Side-chain swaps in a minibinder against a DUF4440 domain-containing protein

The target was a DUF4440 domain-containing protein from Gammaproteobacteria.

Target sequence: MNRFVKEVFDAHVLIQRWFSDSAAPGQVCDELLARFSPAYSMVTITGHRLDHPALCAFFRAQRGAKSGLKIEVEKPVVIAESEKGAVVAYQERQQLPGQPVTLRYSTVVFVVNAEGKILWRHLHETPAA

Starting minibinder sequence: QNNKRYNRREAREELEKLVSLLPEKDAREVERLYEELVRAGLSDNEIVEEAEKDAFKKLAKYF

Predicted complex (target, then binder):
Amino acid sequence: MNRFVKEVFDAHVLIQRWFSDSAAPGQVCDELLARFSPAYSMVTITGHRLDHPALCAFFRAQRGAKSGLKIEVEKPVVIAESEKGAVVAYQERQQLPGQPVTLRYSTVVFVVNAEGKILWRHLHETPAA
Amino acid sequence: QNNKRYNRREAREELEKLVSLLPEKDAREVERLYEELVRAGLSDNEIVEEAEKDAFKKLAKYF
């Protein structure tokens, strides 16, 4: 498995655990947030831009906020790759108990830091039609 | 969580930044809650804490 594709999956395991489980230990959020560059930015499915401080504040508030959340990452495609980063497109399927499944299309830009760690640099998401 | 807010102006500025990340309808609902809590006579810290909690709950719908 491509290491950037693996990072997409691994980050979403932590997201699911943190959002779905009110008993998740705080280390889950710490590990999740450590994957993001201090320069991170994103465009949300509503077209709003948020930066790294806003992401951190938001994620810290989300322990158990989506009880029973299931996330599936599907159809990852490496659009561009080098030793210093990548662009990966994928789709994200979400389901909450008793609610319809939702789908979004996501493009992530990764950078690799001086220590060789893969960091989320930018994310752009669009709801599926 | 803790009461370490610098002062009232800074706490409100942080709330306004969070609210700016919401669609207009959701933002207005958070603002309505804020005004309601002011009228109910809650302390500044209680008002900001409750409004932030509501704003984060609304934002979660889009993540």

Every structure and binding outcome here was predicted by computer, and none was measured.

The first design put arginine in place of the binder's Leu22, and it was a far poorer predicted binder than the starting sequence, which served as the baseline until something beat it. Leu22 sat in a loop and made a backbone hydrogen bond to the target's His48. With arginine, no reliable complex emerged. Arginine has the same backbone, so the loss may reflect a need for leucine's greasy side chain to hold the loop in position.

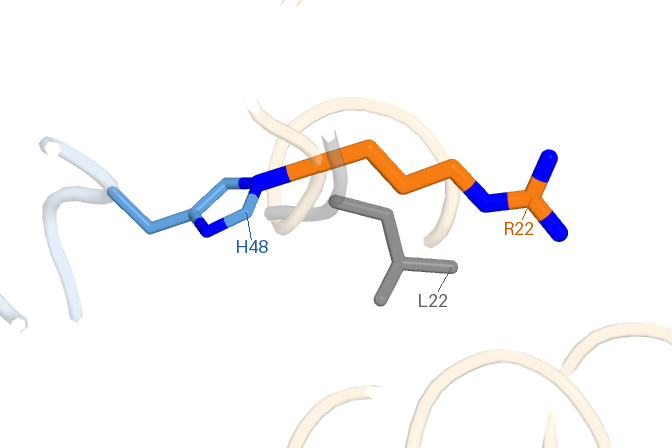
Arginine in place of Leu22 near the target's His48, with old side chains in gray, new ones in orange and target residues in blue. Dashes in these pictures mark polar contacts in a single prediction; the discussion ignores those that don't recur across predictions.

The next design had proline in place of Ala60 and valine in place of Phe63, and computed binding went down sharply. Ala60, in the binder's third helix, had touched the target's Phe58 and made a backbone hydrogen bond to Lys66. Phe63, the binder's last residue, had rested against the target's Met42, Thr44, Leu50 and Phe58, with backbone hydrogen bonds to Gln94 and Arg104. The variant's placement was uncertain. Proline tends to break helices and valine covers less surface than phenylalanine, so either could have been responsible.

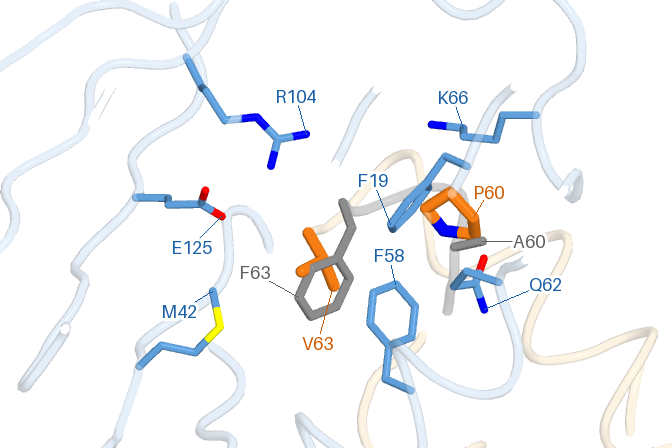
Proline at 60 and valine at 63, with target residues including Met42, Phe58, Lys66 and Arg104.

Tyrosine in place of Phe56, together with aspartate in place of Tyr62, was predicted to be harmful. In the third helix, Phe56 had lain against the target's Ala57, Phe58 and Ala61, and tyrosine kept only the latter two. Tyr62 had covered the target's Ile45 and Thr46. Aspartate still touched both and added hydrogen bonds to Thr44, Thr46 and, through the backbone, Arg104. Meanwhile, the binder's Phe63 gave up Thr44 and its own bond to Arg104 while meeting the target's Phe19, Leu55 and Phe59, and the binder's Leu21 left the target's Leu50. The new polar contacts apparently did not make up for the altered packing.

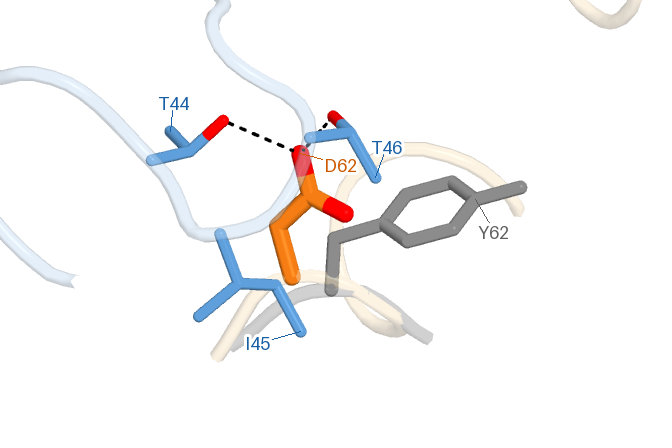
Aspartate in place of Tyr62, beside the target's Thr44, Ile45 and Thr46.

Glycine in place of the binder's Pro23 was predicted to destabilize the complex greatly. This loop proline had leaned on the target's Thr46 and His48, and the glycine version had no dependable binding position. Glycine removes the ring and frees the backbone, so both a contact surface and the loop's stiffness were probably lost.

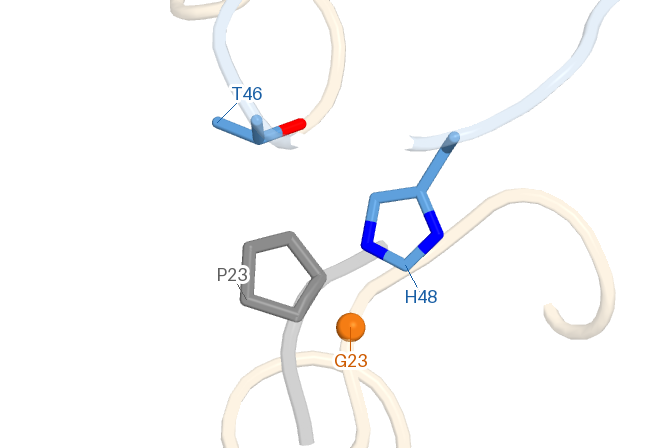
Glycine in place of Pro23, with the target's Thr46 and His48.

A design with tryptophan in place of Ala60 and tyrosine in place of Phe63 was computed to be highly unfavorable. It could not be placed on the target with confidence. Tryptophan may have been too large for alanine's spot by the target's Phe58, and tyrosine would bring a hydroxyl to the mostly nonpolar patch around Met42 and Leu50. The two effects could not be separated.

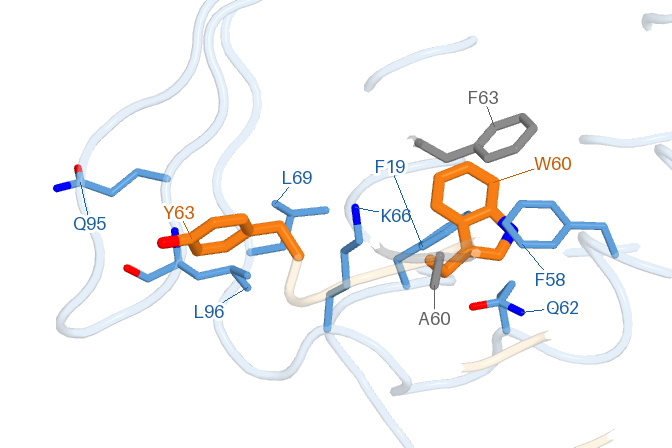
Tryptophan at 60 and tyrosine at 63, laid onto the earlier design's pose, with target residues including Phe19, Phe58 and Lys66.

With valine in place of Leu59, computed binding fell steeply. Leu59 had reached from the third helix to the target's Phe58, whereas the variant gave no trustworthy arrangement. Valine is shorter and branches right next to the backbone, which suits helices less well, so being hydrophobic was evidently not enough.

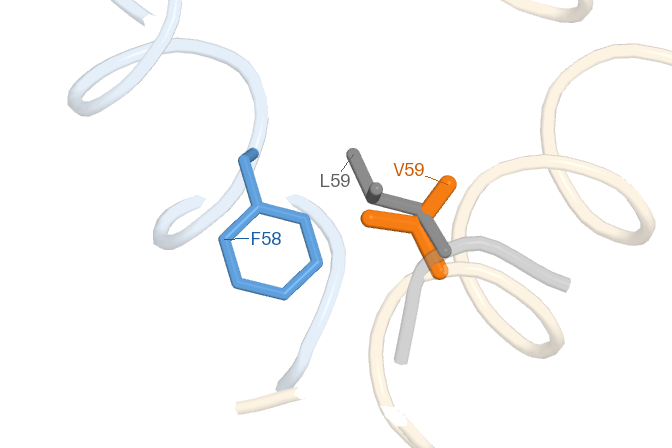
Valine in place of Leu59, next to the target's Phe58.

Isoleucine in place of Pro23 made a much poorer predicted binder. The proline's contacts with the target's Thr46 and His48 again gave way to an unresolved binding mode. Isoleucine offers ample nonpolar surface, so this result and the glycine one together suggested that proline's shape or backbone constraint mattered most.

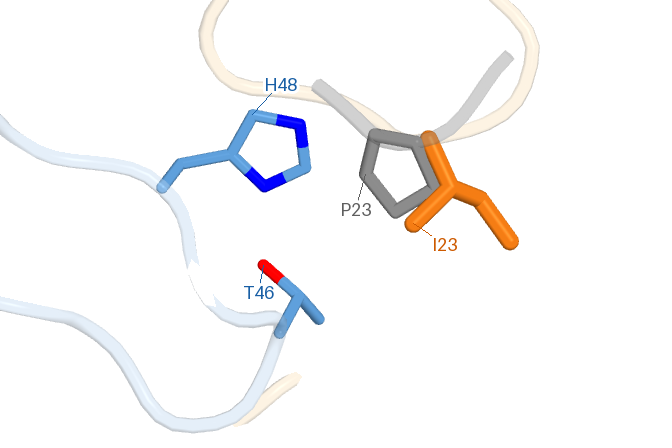
Isoleucine in place of Pro23, laid onto the earlier design's pose, with the target's Thr46 and His48.

Lysine in place of Leu22, paired with tyrosine in place of Phe63, was predicted to be very harmful. No convincing complex formed, leaving the loop's bond to the target's His48 and the terminal ring's contacts in doubt. Like arginine, lysine put a positive charge at position 22, though the tyrosine could also have contributed.

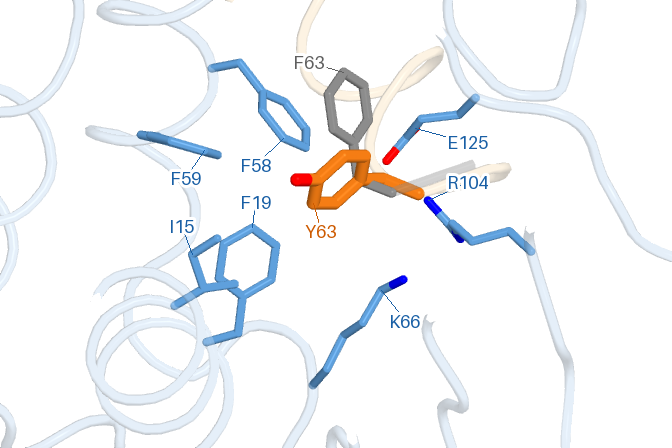
Tyrosine in place of Phe63, with target residues including Phe19, Phe58, Phe59 and Arg104.

Computed binding dropped a long way with leucine in place of Ala60. Alanine had fitted against the target's Phe58 while bonding to Lys66, but the leucine variant found no secure position. Since this swap came alone, it showed that position 60 was sensitive in its own right, plausibly because there was little room.

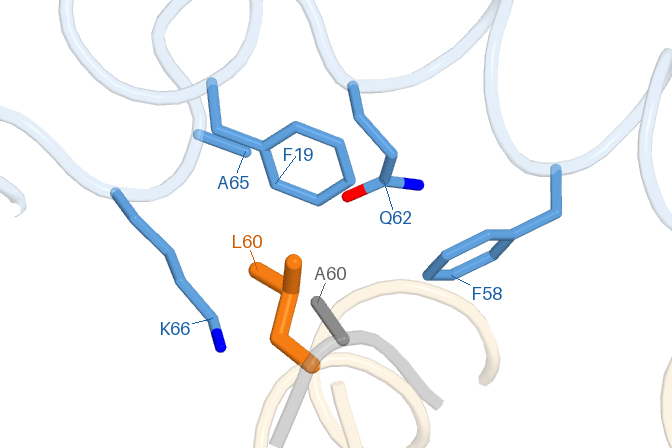
Leucine in place of Ala60, near the target's Phe19, Phe58, Gln62 and Lys66.

Phenylalanine in place of Tyr34 gave a far better predicted binder, and this design became the baseline. Position 34, in the binder's second helix, made no lasting contact with the target before or after. The interface change was elsewhere: the binder's Phe63 now also touched the target's Phe59. Removing the hydroxyl might have improved the binder's internal packing and so the seating of its terminal ring, but that was only an inference.

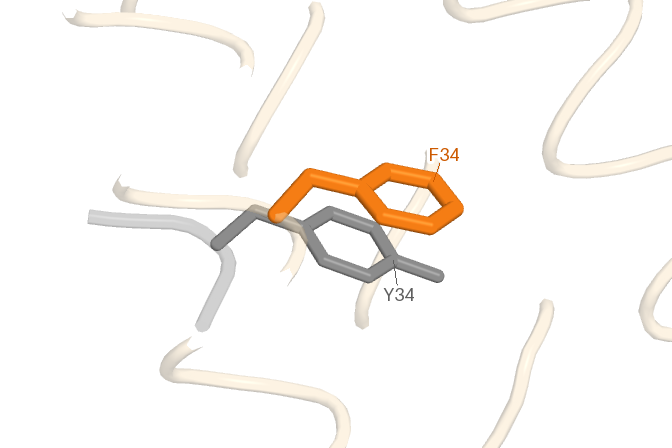
Phenylalanine in place of Tyr34, with no target residue close enough to be drawn.

Asparagine in place of Gln1 and arginine in place of Lys61 were together computed to be favorable. Neither the binder's first residue nor position 61, in the third helix, consistently touched the target in either version. Both swaps were chemically conservative, and the contacts did not explain the gain. They joined Phe34 in the baseline.

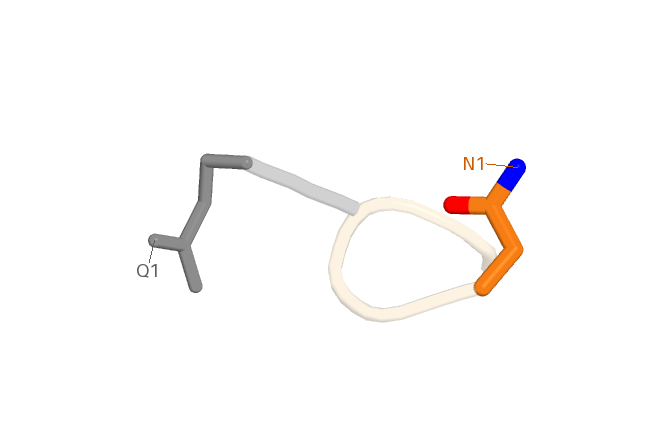
Asparagine in place of Gln1, with the old binder laid onto the new pose and no target residue near enough to draw.

Combining asparagine in place of Leu21 with valine in place of Ala60 was predicted to destabilize the complex severely. Position 21, in the first helix, still met the target's Leu50, but now with a polar amide. Val60 kept alanine's contact with Phe58 and bond to Lys66, and additionally pressed on the target's Phe19, Gln62 and Lys66. Those extra contacts may have meant crowding, in line with the leucine result at 60, although the poorer chemical match at 21 could also explain the loss.

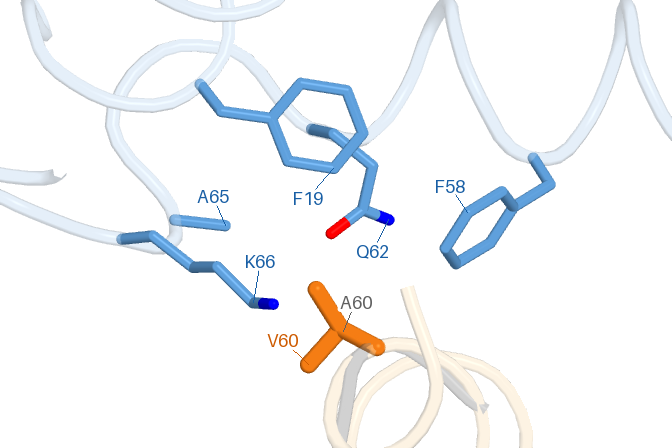
Valine in place of Ala60, among the target's Phe19, Phe58, Gln62, Ala65 and Lys66.

Methionine in place of Ala60 plus glutamine in place of Phe63 sent computed binding far down. The binder adopted a different pose, in which Met60 touched the target's His122 and Gln63 lay against Thr107 and hydrogen-bonded to it. Both positions had left their partners around the target's Phe58. A longer side chain at 60 and a polar one at 63 presumably made the original site a poor fit.

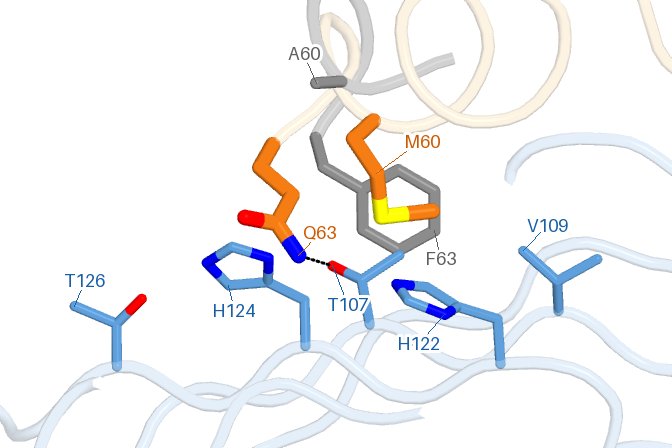
Methionine at 60 and glutamine at 63, with the old binder laid onto the new pose and target residues including Thr107 and His122.

The design with glutamine in place of Phe56 and methionine in place of Phe63 was a much poorer predicted binder. In the baseline, Phe56 touched the target's Ala57 and Phe58. Glutamine touched Phe58 and Ala61 instead and made a backbone hydrogen bond to Gln62. Met63 retained the target's Met42, Leu50 and Phe58 and the bonds to Gln94 and Arg104, but lost Thr44 and Phe59. Flexible chains seemed to be weak substitutes for flat rings here, though neither swap was tested alone.

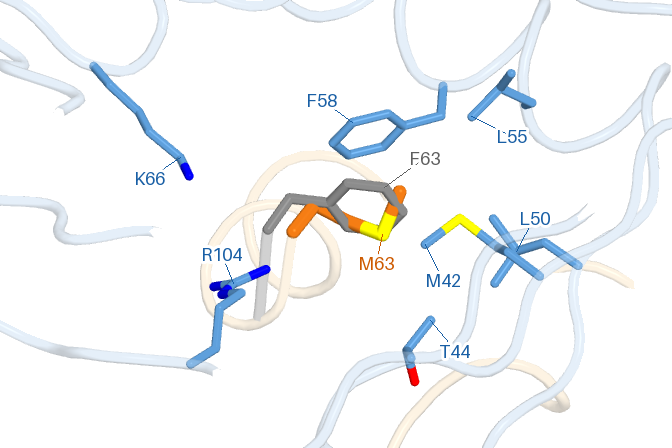
Methionine in place of Phe63, with target residues including Met42, Thr44, Leu50 and Phe58.

Alanine in place of Phe63 was computed to be strongly unfavorable. The backbone bonds to the target's Gln94 and Arg104 survived, but alanine touched just Phe19 and Phe58, abandoning Met42, Thr44, Leu50 and Phe59. The binder's Ala60 also lost the target's Phe58, and Tyr62 lost a backbone bond it had been making to Arg104. New contacts from the binder's Leu21 to His48 and from Phe56 to Ala61 did not compensate. This single swap was the clearest evidence that the terminal ring itself mattered.

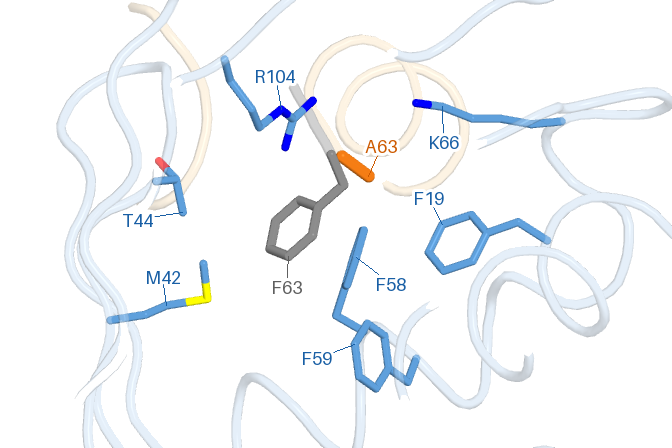
Alanine in place of Phe63, with target residues including Phe19, Met42, Phe58 and Phe59.

Isoleucine in place of Leu59, along with tryptophan in place of Phe63, was predicted to do great harm. Ile59 still touched the target's Phe58. Trp63 kept Met42, Phe58, Phe59 and both backbone bonds, but exchanged Thr44 and Leu50 for Leu55, while the binder's Phe56 gained the target's Ala61. The larger ring may have sat awkwardly. Equally, isoleucine branches near the backbone, as did the valine that had fared badly at 59.

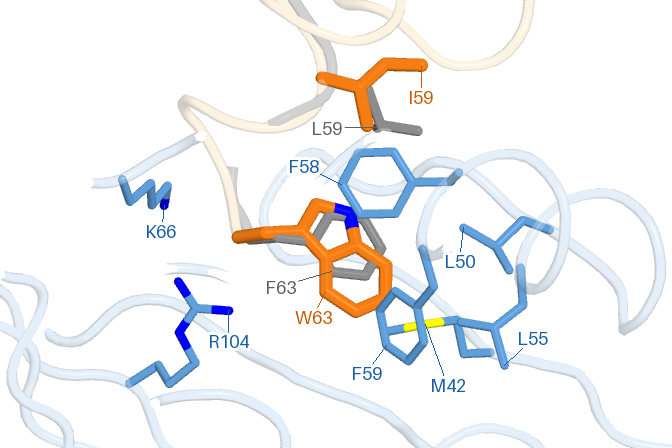
Isoleucine at 59 and tryptophan at 63, with target residues including Met42, Leu55, Phe58 and Phe59.

Computed binding went down heavily with isoleucine in place of Leu21 and valine in place of Phe63. Ile21 preserved the contact with the target's Leu50, but Val63 retained only Phe58 and the backbone bond to Arg104. Given the alanine result, the missing ring was the likelier cause, although isoleucine's share remained unknown.

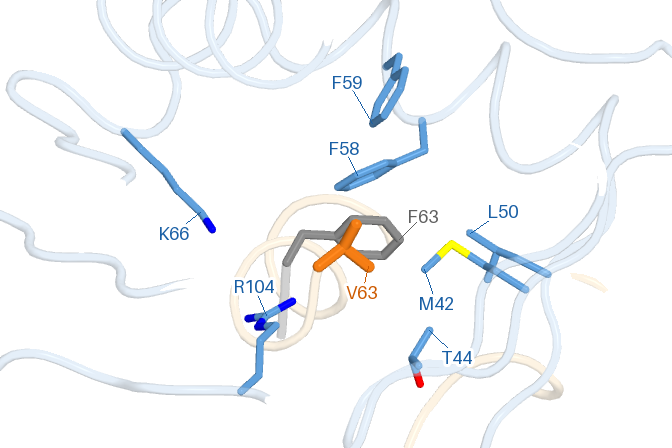
Valine in place of Phe63, with target residues including Met42, Leu50, Phe58 and Arg104.

Alanine in place of the binder's Val19 and methionine in place of Leu21 were jointly predicted to stabilize the complex, and both entered the baseline. Position 19 had no regular target contact either way, and Met21 lay against the target's Leu50 just as leucine had. Alanine favors helices more than valine does, and methionine might have adapted better to Leu50, but the unchanged contacts could not say which swap helped.

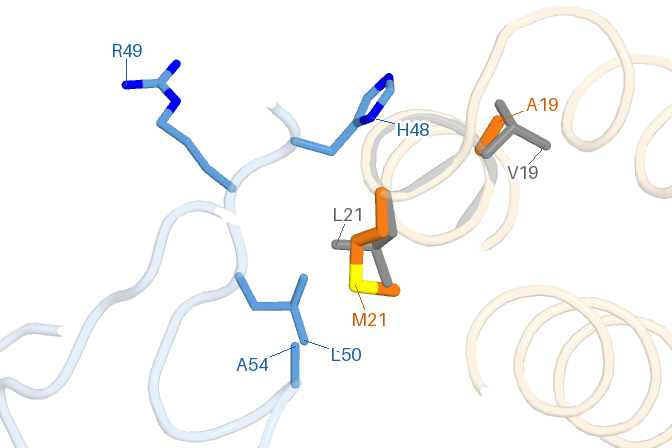
Alanine at 19 and methionine at 21, with the target's His48, Arg49, Leu50 and Ala54.

That design was the best overall, a far better predicted binder than the start, with a confidently modelled interface. It carried Asn1, Ala19, Met21, Phe34 and Arg61.

Final minibinder sequence: NNNKRYNRREAREELEKLASMLPEKDAREVERLFEELVRAGLSDNEIVEEAEKDAFKKLARYF

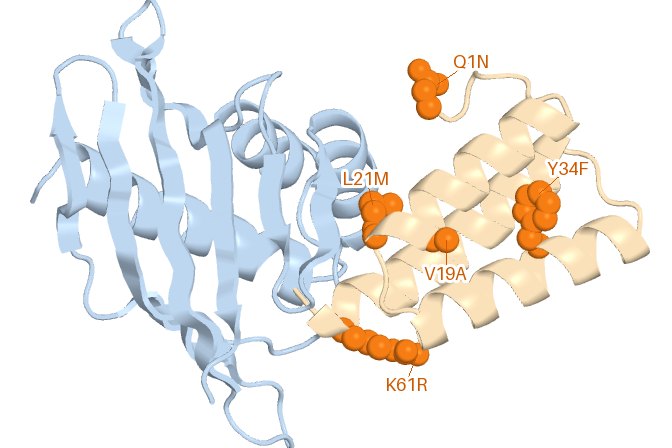
The whole final complex, with the target in pale blue, the binder in pale orange and side chains that differ from the start as orange spheres.

For this target, the predictions favored phenylalanine at binder position 63, with its ring against the target's Met42, Thr44, Leu50, Phe58 and Phe59 and backbone bonds to Gln94 and Arg104. Around the target's Phe58, they favored an aromatic Phe56, leucine at 59 and a small Ala60 bonding to Lys66. Tyr62 covered the target's Ile45 and Thr46, though it and Phe56 were changed only alongside other swaps. On the neighboring patch, they favored a nonpolar residue such as methionine at 21 against the target's Leu50, followed by Leu22 and a rigid Pro23 at Thr46 and His48.

The predictions argued against a positive charge at 22, losing the proline at 23, branching near the backbone at 59, anything larger than alanine at 60, and shrinking the ring at 63. No design with another replacement at 63 improved either, even when it kept the hydrogen bonds. The computed gains came from leaving these anchors intact and making modest swaps mostly outside the interface, above all phenylalanine in place of Tyr34.